# Reading a nanobody interface, mutation by mutation

The binder covers a surface of helices, strands and loops on an ABM domain-containing protein from Actinomycetota, where hydrophobic side chains lie among charged ones. All structures and binding effects here are computed predictions, not laboratory measurements.

Target sequence: MKESTYAYVQDVAEEWENYERLVAVLGDGVPAGLIVHVAGPTDSGFRIIDVWESQAAWERFRNERLRPAVRRLAGDASAARPPTFRDLRGTHVLRPDNRAER

Starting nanobody: EVQLVESGGGLVQPGGSLRLSCAASGRTLSPFAMGWFRQAPGKGRELVASIVRIYDFTYYPDSVEGRFTISRDNAKRMVYLQMNSLRAEDTAVYYCAALVLISVTSREYYWGQGTQVTVSS

Backbone model:
């Protein structure tokens, strides 16, 4: 049985520079299970769009990489609940076939 | 420059609930994070909840986990702290705080004036 892809959109009313600071802390490398990541400035802040192979892949990245990076930027240490997103269910994802021969 | 005004404190019985509010102004864009700290008499200031704007990560210490919930209303530029199952040890002045990043390693905090919460029979 094939797990469904998982996608979300977040609009953030912050300076684009804060996204760049987060990326600097996260470092290089494409997380396992990420299909598409797009982020950019908007008139009212910035927007993040992610598509993942599964919700479980997103949750592993969120818990293992993203949360520690955000905590490092904030300087806080505490247990946290998962964030709330506007989920897209039953995702249909079309991706450029530049890796099909693998 | 962020200006913060807290409200919603008061006297409540053990087991009761209160909702604190924090109105933020002075900037068009949101701070990187907002949070609530508390300070009981003779004690240091303690973080009790925070919410980071990007991805809306929330953080709570063990002492309030499961009882307190931080939330945000971006349209009204408000942050809330819902406090349930209150105990005498929750008695403190509660401060709203905003965190603005200066660089990857440098941060600036802005504070409200505080609102008193008293849990007593």
């Amino acid at each position: 049985m094939k797990e469904s892809t998982y996608a979300y959109v977040q609009d953030v009313a912050e300076e684009w520079e804060n996204y760049e600071r987060l990326v600097a802390v996260l470092g290089d490398g494409v997380p396992a299970g990420l299909i598409v990541h797009v982020a950019g400035p908007t008139d009212s802040g910035f927007r993040i769009i992610d598509v993942w192979e599964s919700q479980a892949a997103w949750e592993r990245f969120r818990n293992e990489r993203l949360r520690p990076a955000v905590r490092r930027l904030a300087g806080d240490a505490s247990a946290a609940r998962p964030p709330t997103f506007r989920d897209l269910r039953g995702t249909h994802v079309l991706r450029p076939d530049n890796r099909a021969e693998r | 420059e962020v200006q913060l005004v807290e409200s919603g404190g008061g006297l409540v019985q053990p087991g009761g609930s209160l909702r604190l509010s924090c109105a933020a102004s002075g900037r068009t864009l949101s701070p990187f994070a907002m949070g609530w700290f508390r300070q009981a008499p003779g004690k240091g200031r303690e973080l009790v909840a925070s919410i980071v704007r990007i991805y809306d990560f929330t953080y709570y210490p063990d002492s309030v986990e499961g009882r307190f919930t931080i939330s945000r209303d971006n349209a009204k530029r408000m942050v809330y702290l819902q406090m349930n199952s209150l105990r005498a040890e929750d008695t403190a002045v509660y401060y709203c705080a905003a965190l603005v990043l200066i660089s990857v390693t440098s941060r600036e905090y802005y504070w409200g004036q505080g609102t008193q919460v008293t849990v007593s029979s």

Residues are numbered sequentially along each chain, not by an antibody scheme. Every mutation is in the binder, and each mutant is made from and compared with the running best, initially the starting nanobody.

## 1. Positions 32, 59 and 103

This mutant combines phenylalanine 32 to arginine, tyrosine 59 to arginine and serine 103 to glutamate. Phe32 contacts target Asn18, Leu73 and Ala74, Tyr59 meets target Arg67 and Arg71, and Ser103 grazes target Arg21. How does affinity compare?

It is predicted to fall short of the running best. No reliable pose emerges, and the blame cannot be divided among the new charges.

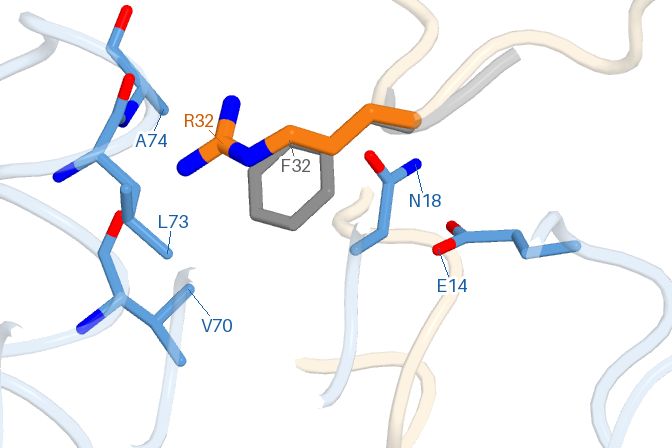
Phenylalanine 32 to arginine, overlaid on the earlier pose near target Asn18, Leu73 and Ala74, with the old side chain gray, the new orange and the target blue. These views use one predicted model apiece and draw its polar contacts as dashes; the text follows the consensus of the predictions, so the two can differ.

## 2. Position 53

In CDR2, Arg53 hydrogen-bonds to the backbone of target Asp11 and touches Val12 and Glu14. What happens to binding with arginine 53 to serine?

It is predicted to stay put, so the running best stands. Serine retains only the Glu14 contact, suggesting that arginine's reach is dispensable.

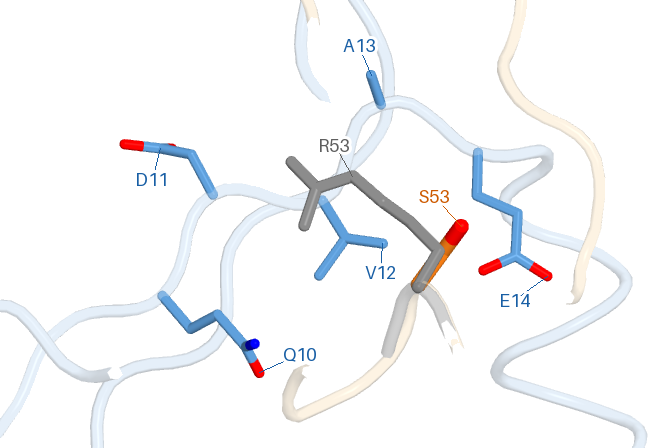
Arginine 53 to serine, beside target Asp11, Val12 and Glu14.

## 3. Position 30

In CDR1, Ser30 hydrogen-bonds to the backbone of target Ala13 through both backbone and side chain. Serine 30 to methionine: keep or toss?

Toss; predicted binding worsens. The mutant cannot be placed with confidence, but methionine lacks the hydroxyl and may crowd the target loop.

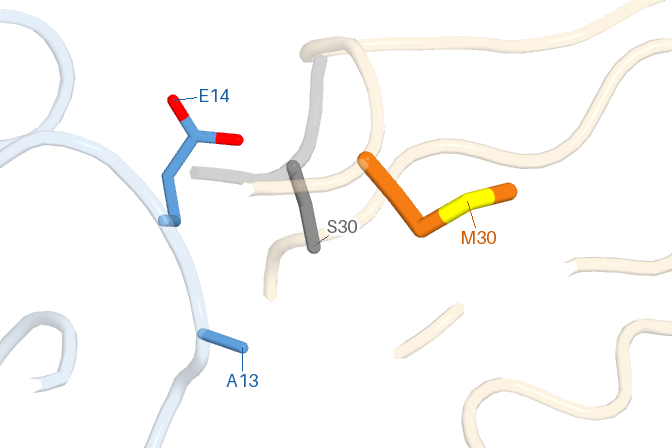
Serine 30 to methionine, near target Ala13 and Glu14.

## 4. Position 32

Phe32 rests against target Asn18, Leu73 and Ala74. How does phenylalanine 32 to tyrosine fare?

About equally in predicted binding, and it is not adopted. The ring still meets Leu73 and Ala74, and its hydroxyl bonds to the backbone of target Val70. Preserved aromatic packing probably explains the tolerance.

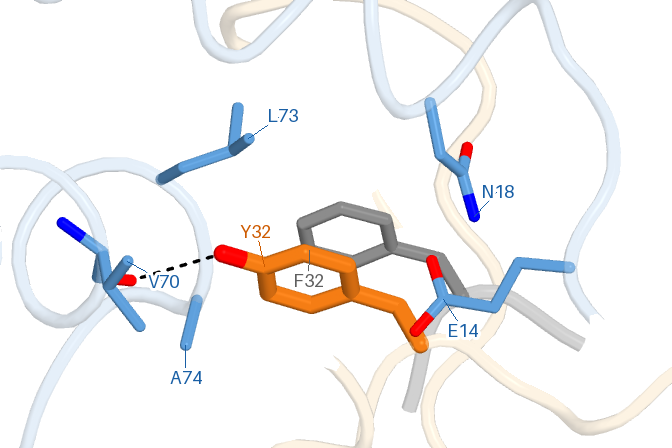
Phenylalanine 32 to tyrosine, among target Val70, Leu73 and Ala74.

## 5. Position 107

In CDR3, Arg107 hydrogen-bonds to the backbone of target Arg72 and Leu73 and touches Ala74. Would dropping arginine 107 to tyrosine mean missing a better binder?

No, drop it; predicted binding declines. The pose is uncertain. Arginine suits the exposed carbonyls at a helix end, which tyrosine probably serves less well.

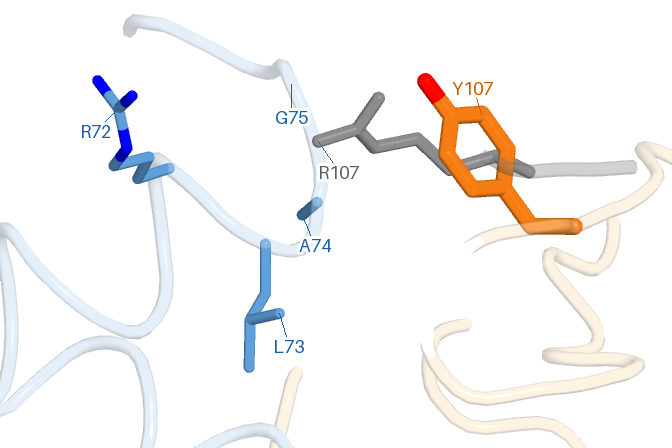
Arginine 107 to tyrosine, overlaid on the earlier pose near target Arg72, Leu73 and Ala74.

## 6. Position 56

Asp56 of CDR2 makes only glancing contact with target Gln10. Does aspartate 56 to serine favour or disfavour binding?

It favours predicted binding, and this mutant becomes the running best. Ser56 hydrogen-bonds to Gln10 and contacts target Pro83, while the binder's Arg53 backbone also reaches Gln10. A small neutral side chain probably settles here more easily than a carboxylate, which is costly to strip of water.

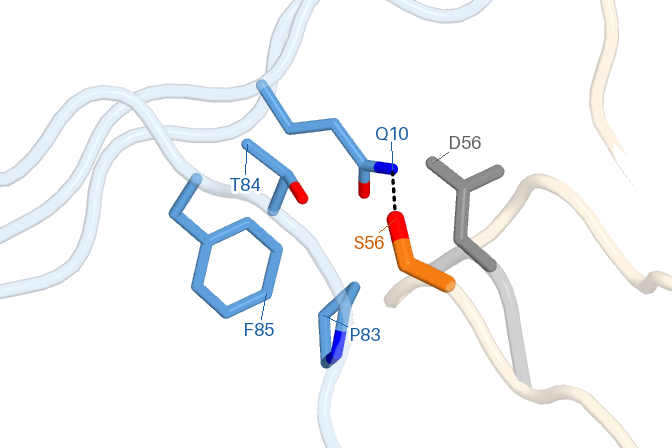
Aspartate 56 to serine, beside target Gln10 and Pro83.

## 7. Position 32

Phe32 still lies on target Asn18, Leu73 and Ala74. How does phenylalanine 32 to leucine compare in affinity?

It is predicted to fall far short, with no dependable pose. Since tyrosine is tolerated, the site seems to need a broad, flat ring rather than just any hydrophobic group.

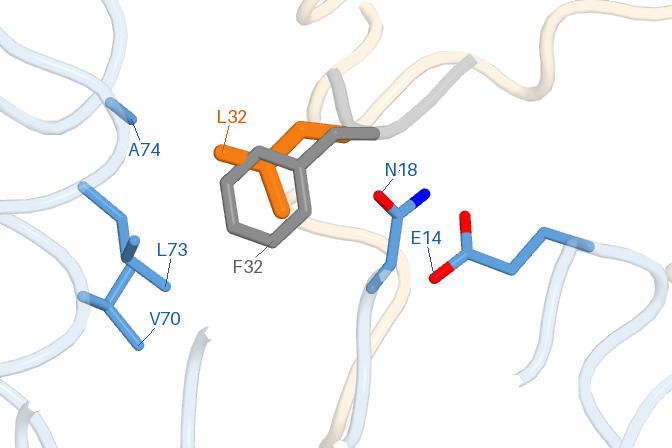
Phenylalanine 32 to leucine, near target Asn18, Leu73 and Ala74.

## 8. Position 57

Phe57 of CDR2 spans target Arg62, Leu66, Arg67, Val70 and Ala79. What happens with phenylalanine 57 to threonine?

Predicted binding barely moves, and phenylalanine stays. Threonine touches only Leu66, and the pose shifts: binder Arg27 loses its salt bridge to target Glu15, while binder Phe37 reaches target Ala77. New contacts may offset the losses.

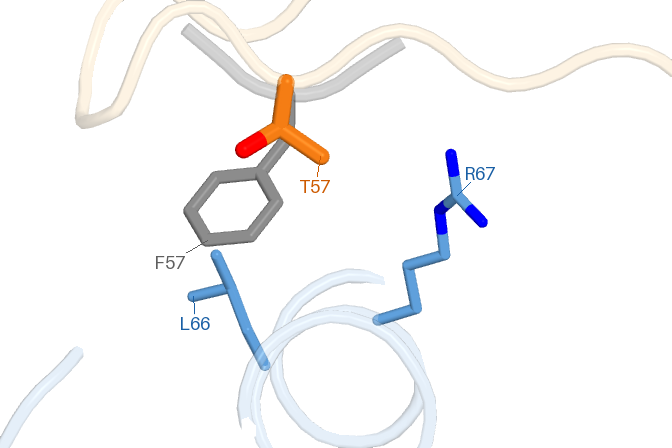
Phenylalanine 57 to threonine near target Leu66 and Arg67, with the old binder overlaid on the new pose.

## 9. Positions 30, 32 and 104

Ser30 bonds to target Ala13, Phe32 contacts target Asn18, Leu73 and Ala74, and Val104 leans on target Arg21. Serine 30 to threonine, phenylalanine 32 to glutamine and valine 104 to alanine together: keep or toss?

Toss; predicted binding worsens sharply, and no credible pose is found. Losing the ring is a plausible cause, but this mutant cannot isolate it.

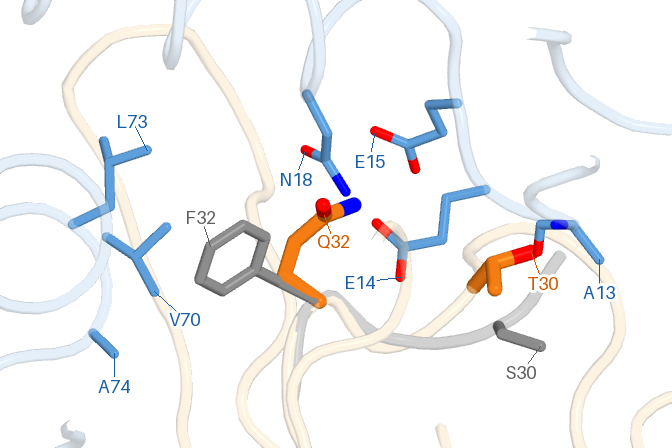
Phenylalanine 32 to glutamine and serine 30 to threonine, overlaid on the earlier pose near target Ala13, Asn18 and Leu73.

## 10. Position 31

Pro31 of CDR1 only brushes target Glu14. How does proline 31 to leucine fare?

It fares worse in the prediction and is set aside. The Leu31 backbone bonds to target Asn18 and the binder's Leu29 backbone pairs with target Glu15, but Ser30 loses its bonds to target Ala13. This exchange does not clearly explain the decline.

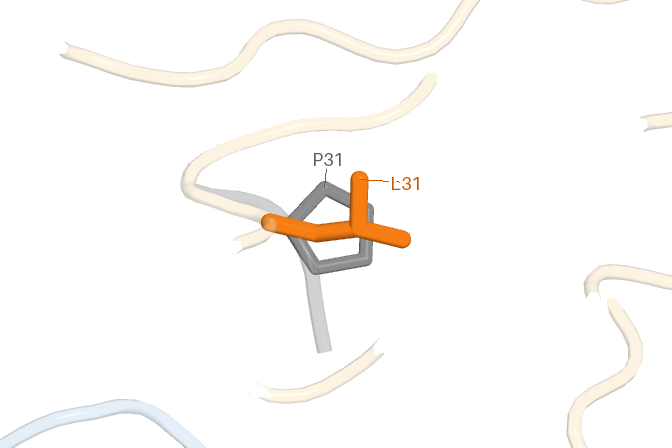
Proline 31 to leucine, with no target residue close enough to be drawn.

## 11. Position 52

Val52 of CDR2 sits against target Val70. Would dropping valine 52 to leucine mean missing a better binder?

No; predicted binding declines steeply, leaving no trustworthy pose. Both residues are hydrophobic, so leucine's extra length and different branching probably spoil a snug fit.

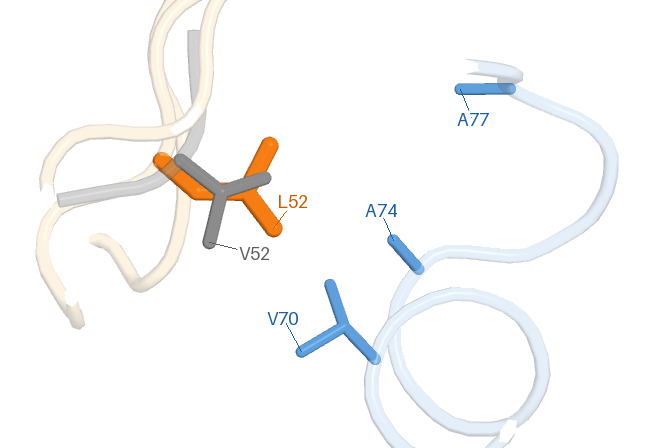
Valine 52 to leucine, near target Val70, Ala74 and Ala77.

## 12. Position 58

Thr58 of CDR2 pairs backbone to backbone with target Ala80. Does threonine 58 to leucine favour or disfavour binding?

The prediction favours it, making this the running best. Leucine keeps the pairing and lies against target Arg81, although binder Glu65 loses its salt bridge to that residue. Arginine's hydrocarbon stem likely offers a useful packing surface.

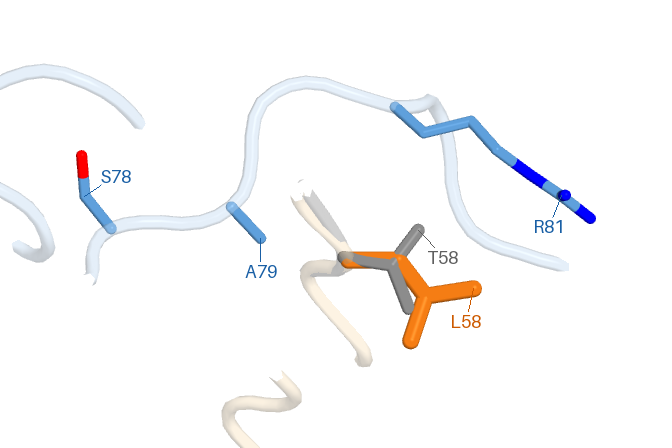
Threonine 58 to leucine, beside target Ala79 and Arg81.

## 13. Position 107

Arg107 donates hydrogen bonds to the backbone of target Arg72 and Leu73. How does arginine 107 to tryptophan compare in affinity?

It is predicted to fall far below the running best, and its placement is unresolved. As with tyrosine, a rigid ring seems a poor substitute for a flexible, charged donor.

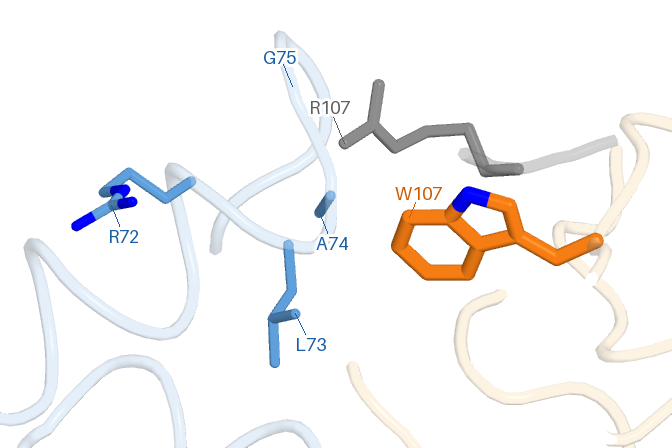
Arginine 107 to tryptophan, overlaid on the earlier pose near target Arg72 and Leu73.

## 14. Positions 29, 31 and 103

Leu29 contacts target Ala13, Glu14 and Glu15, Pro31 skims target Glu14, and Ser103 skims target Arg21. What happens with leucine 29 to arginine, proline 31 to alanine and serine 103 to alanine?

Predicted binding goes up, and all three mutations enter the running best. Arg29 pairs its backbone with Glu15 and bonds to the backbone of target Ser44. The Ser30 and Ala31 backbones engage target Asn18, Ser30 releases Ala13, and Ala103 remains peripheral. Leucine at 31 brings a similar rearrangement without benefit, so those backbone bonds alone cannot explain the gain, and no single mutation earns the credit.

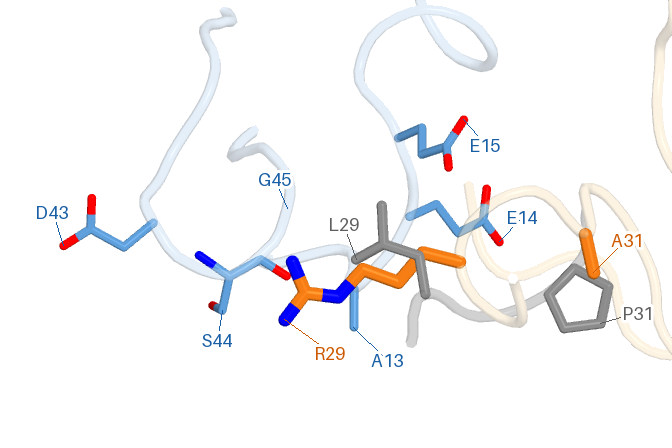
Leucine 29 to arginine and proline 31 to alanine, near target Ala13, Glu14, Glu15 and Ser44.

## 15. Position 102

Ile102 of CDR3 hydrogen-bonds through its backbone to target Arg21. Isoleucine 102 to leucine: keep or toss?

Either; predicted binding is essentially unaffected, and isoleucine stays. The bond survives, as expected for a contact that does not use the side chain.

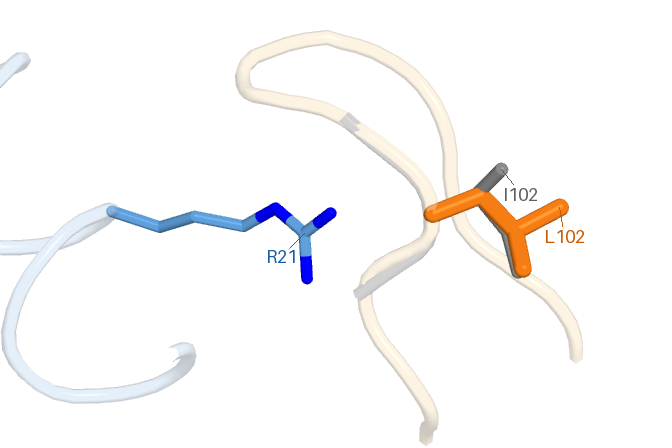
Isoleucine 102 to leucine, beside target Arg21.

## 16. Position 29

Arg29 touches target Ala13, Glu14 and Ser44 and bonds to the backbones of Glu15 and Ser44. How does arginine 29 to serine fare?

About equally in the prediction, so arginine remains. Serine loses Ser44 but keeps the backbone pairing and adds a hydrogen bond to Glu15. Positive charge appears unnecessary here.

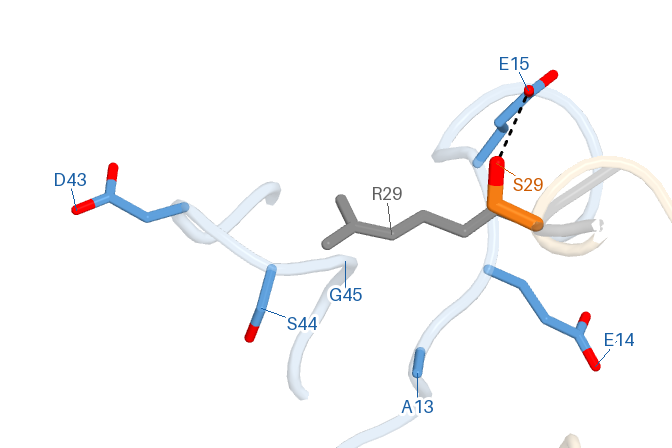
Arginine 29 to serine, near target Glu14, Glu15 and Ser44.

## 17. Positions 99, 102 and 107

Leu99 contacts target Ala74, Ile102 bonds to target Arg21, and Arg107 holds the backbone of target Arg72 and Leu73. Would dropping the combination of leucine 99 to isoleucine, isoleucine 102 to tyrosine and arginine 107 to tyrosine mean missing a better binder?

No; predicted binding drops heavily, without a convincing pose. Tyrosine at 107 is unfavourable alone and probably contributes, but the other mutations may add to the damage.

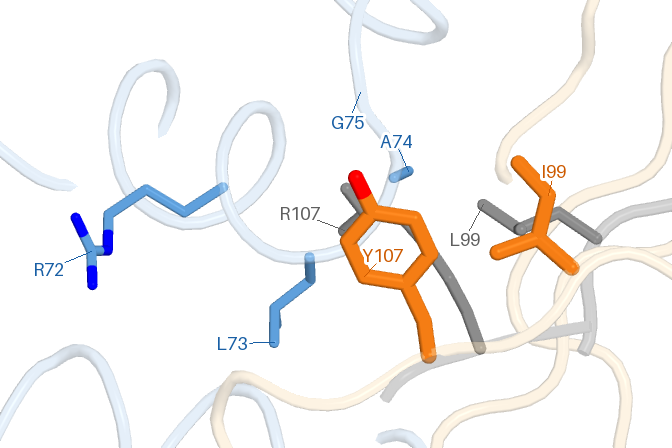
Arginine 107 to tyrosine and leucine 99 to isoleucine, overlaid on the earlier pose near target Arg72, Leu73 and Ala74.

## 18. Position 53

Arg53 now touches target Ala13 and bonds through its backbone to target Gln10. Does arginine 53 to aspartate favour or disfavour binding?

It favours predicted binding and gives a new running best. Aspartate keeps the Gln10 bond but sits near the like-charged target Glu14. The contacts do not explain the gain, nor does shortening alone, since serine made little difference in an earlier background.

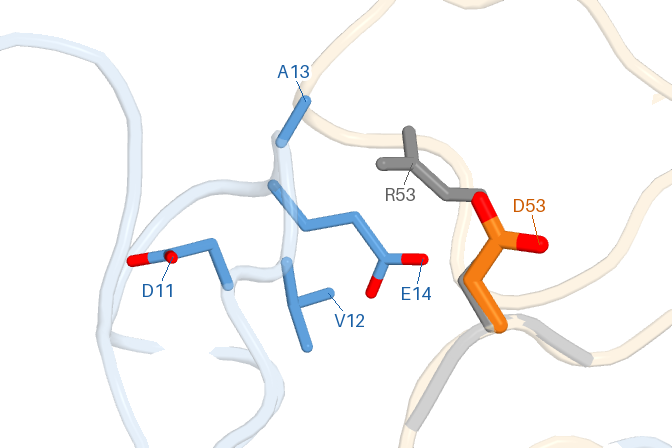
Arginine 53 to aspartate, near target Ala13 and Glu14.

## What this target wants from a binder

The best design carries Arg29, Ala31, Asp53, Ser56, Leu58 and Ala103. It is predicted to bind far better than the start, with a confidently modelled interface.

Its sequence is: EVQLVESGGGLVQPGGSLRLSCAASGRTRSAFAMGWFRQAPGKGRELVASIVDIYSFLYYPDSVEGRFTISRDNAKRMVYLQMNSLRAEDTAVYYCAALVLIAVTSREYYWGQGTQVTVSS

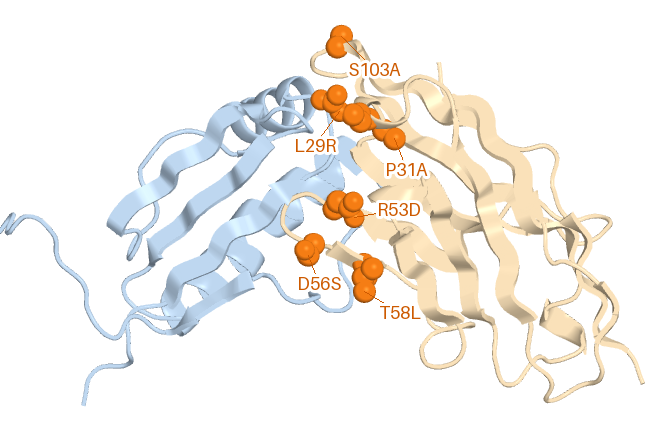
The final complex, with the target pale blue, the binder pale orange and side chains that differ from the start as orange spheres.

The predictions favour an aromatic ring at binder position 32 against target Leu73 and Ala74, a compact valine at 52 against target Val70, and arginine at 107 for the target backbone at that helix's end. Binder Ile54 and Tyr55, never mutated here, cover a hydrophobic patch including target Leu22, Phe46, Ile48 and Trp58.

Around these, the predictions favour serine at 56 beside target Gln10, leucine at 58 along target Arg81 and, for unclear reasons, aspartate at 53. Small residues at 30 and 31 accompany backbone bonds to target Asn18. Positions 29, 57 and 102 allow some variation.

They disfavour losing the ring at 32, aromatics at 107, methionine at 30 and leucine at 31 or 52. Against this surface, shape and backbone hydrogen bonding appear to be better guides than charge matching alone.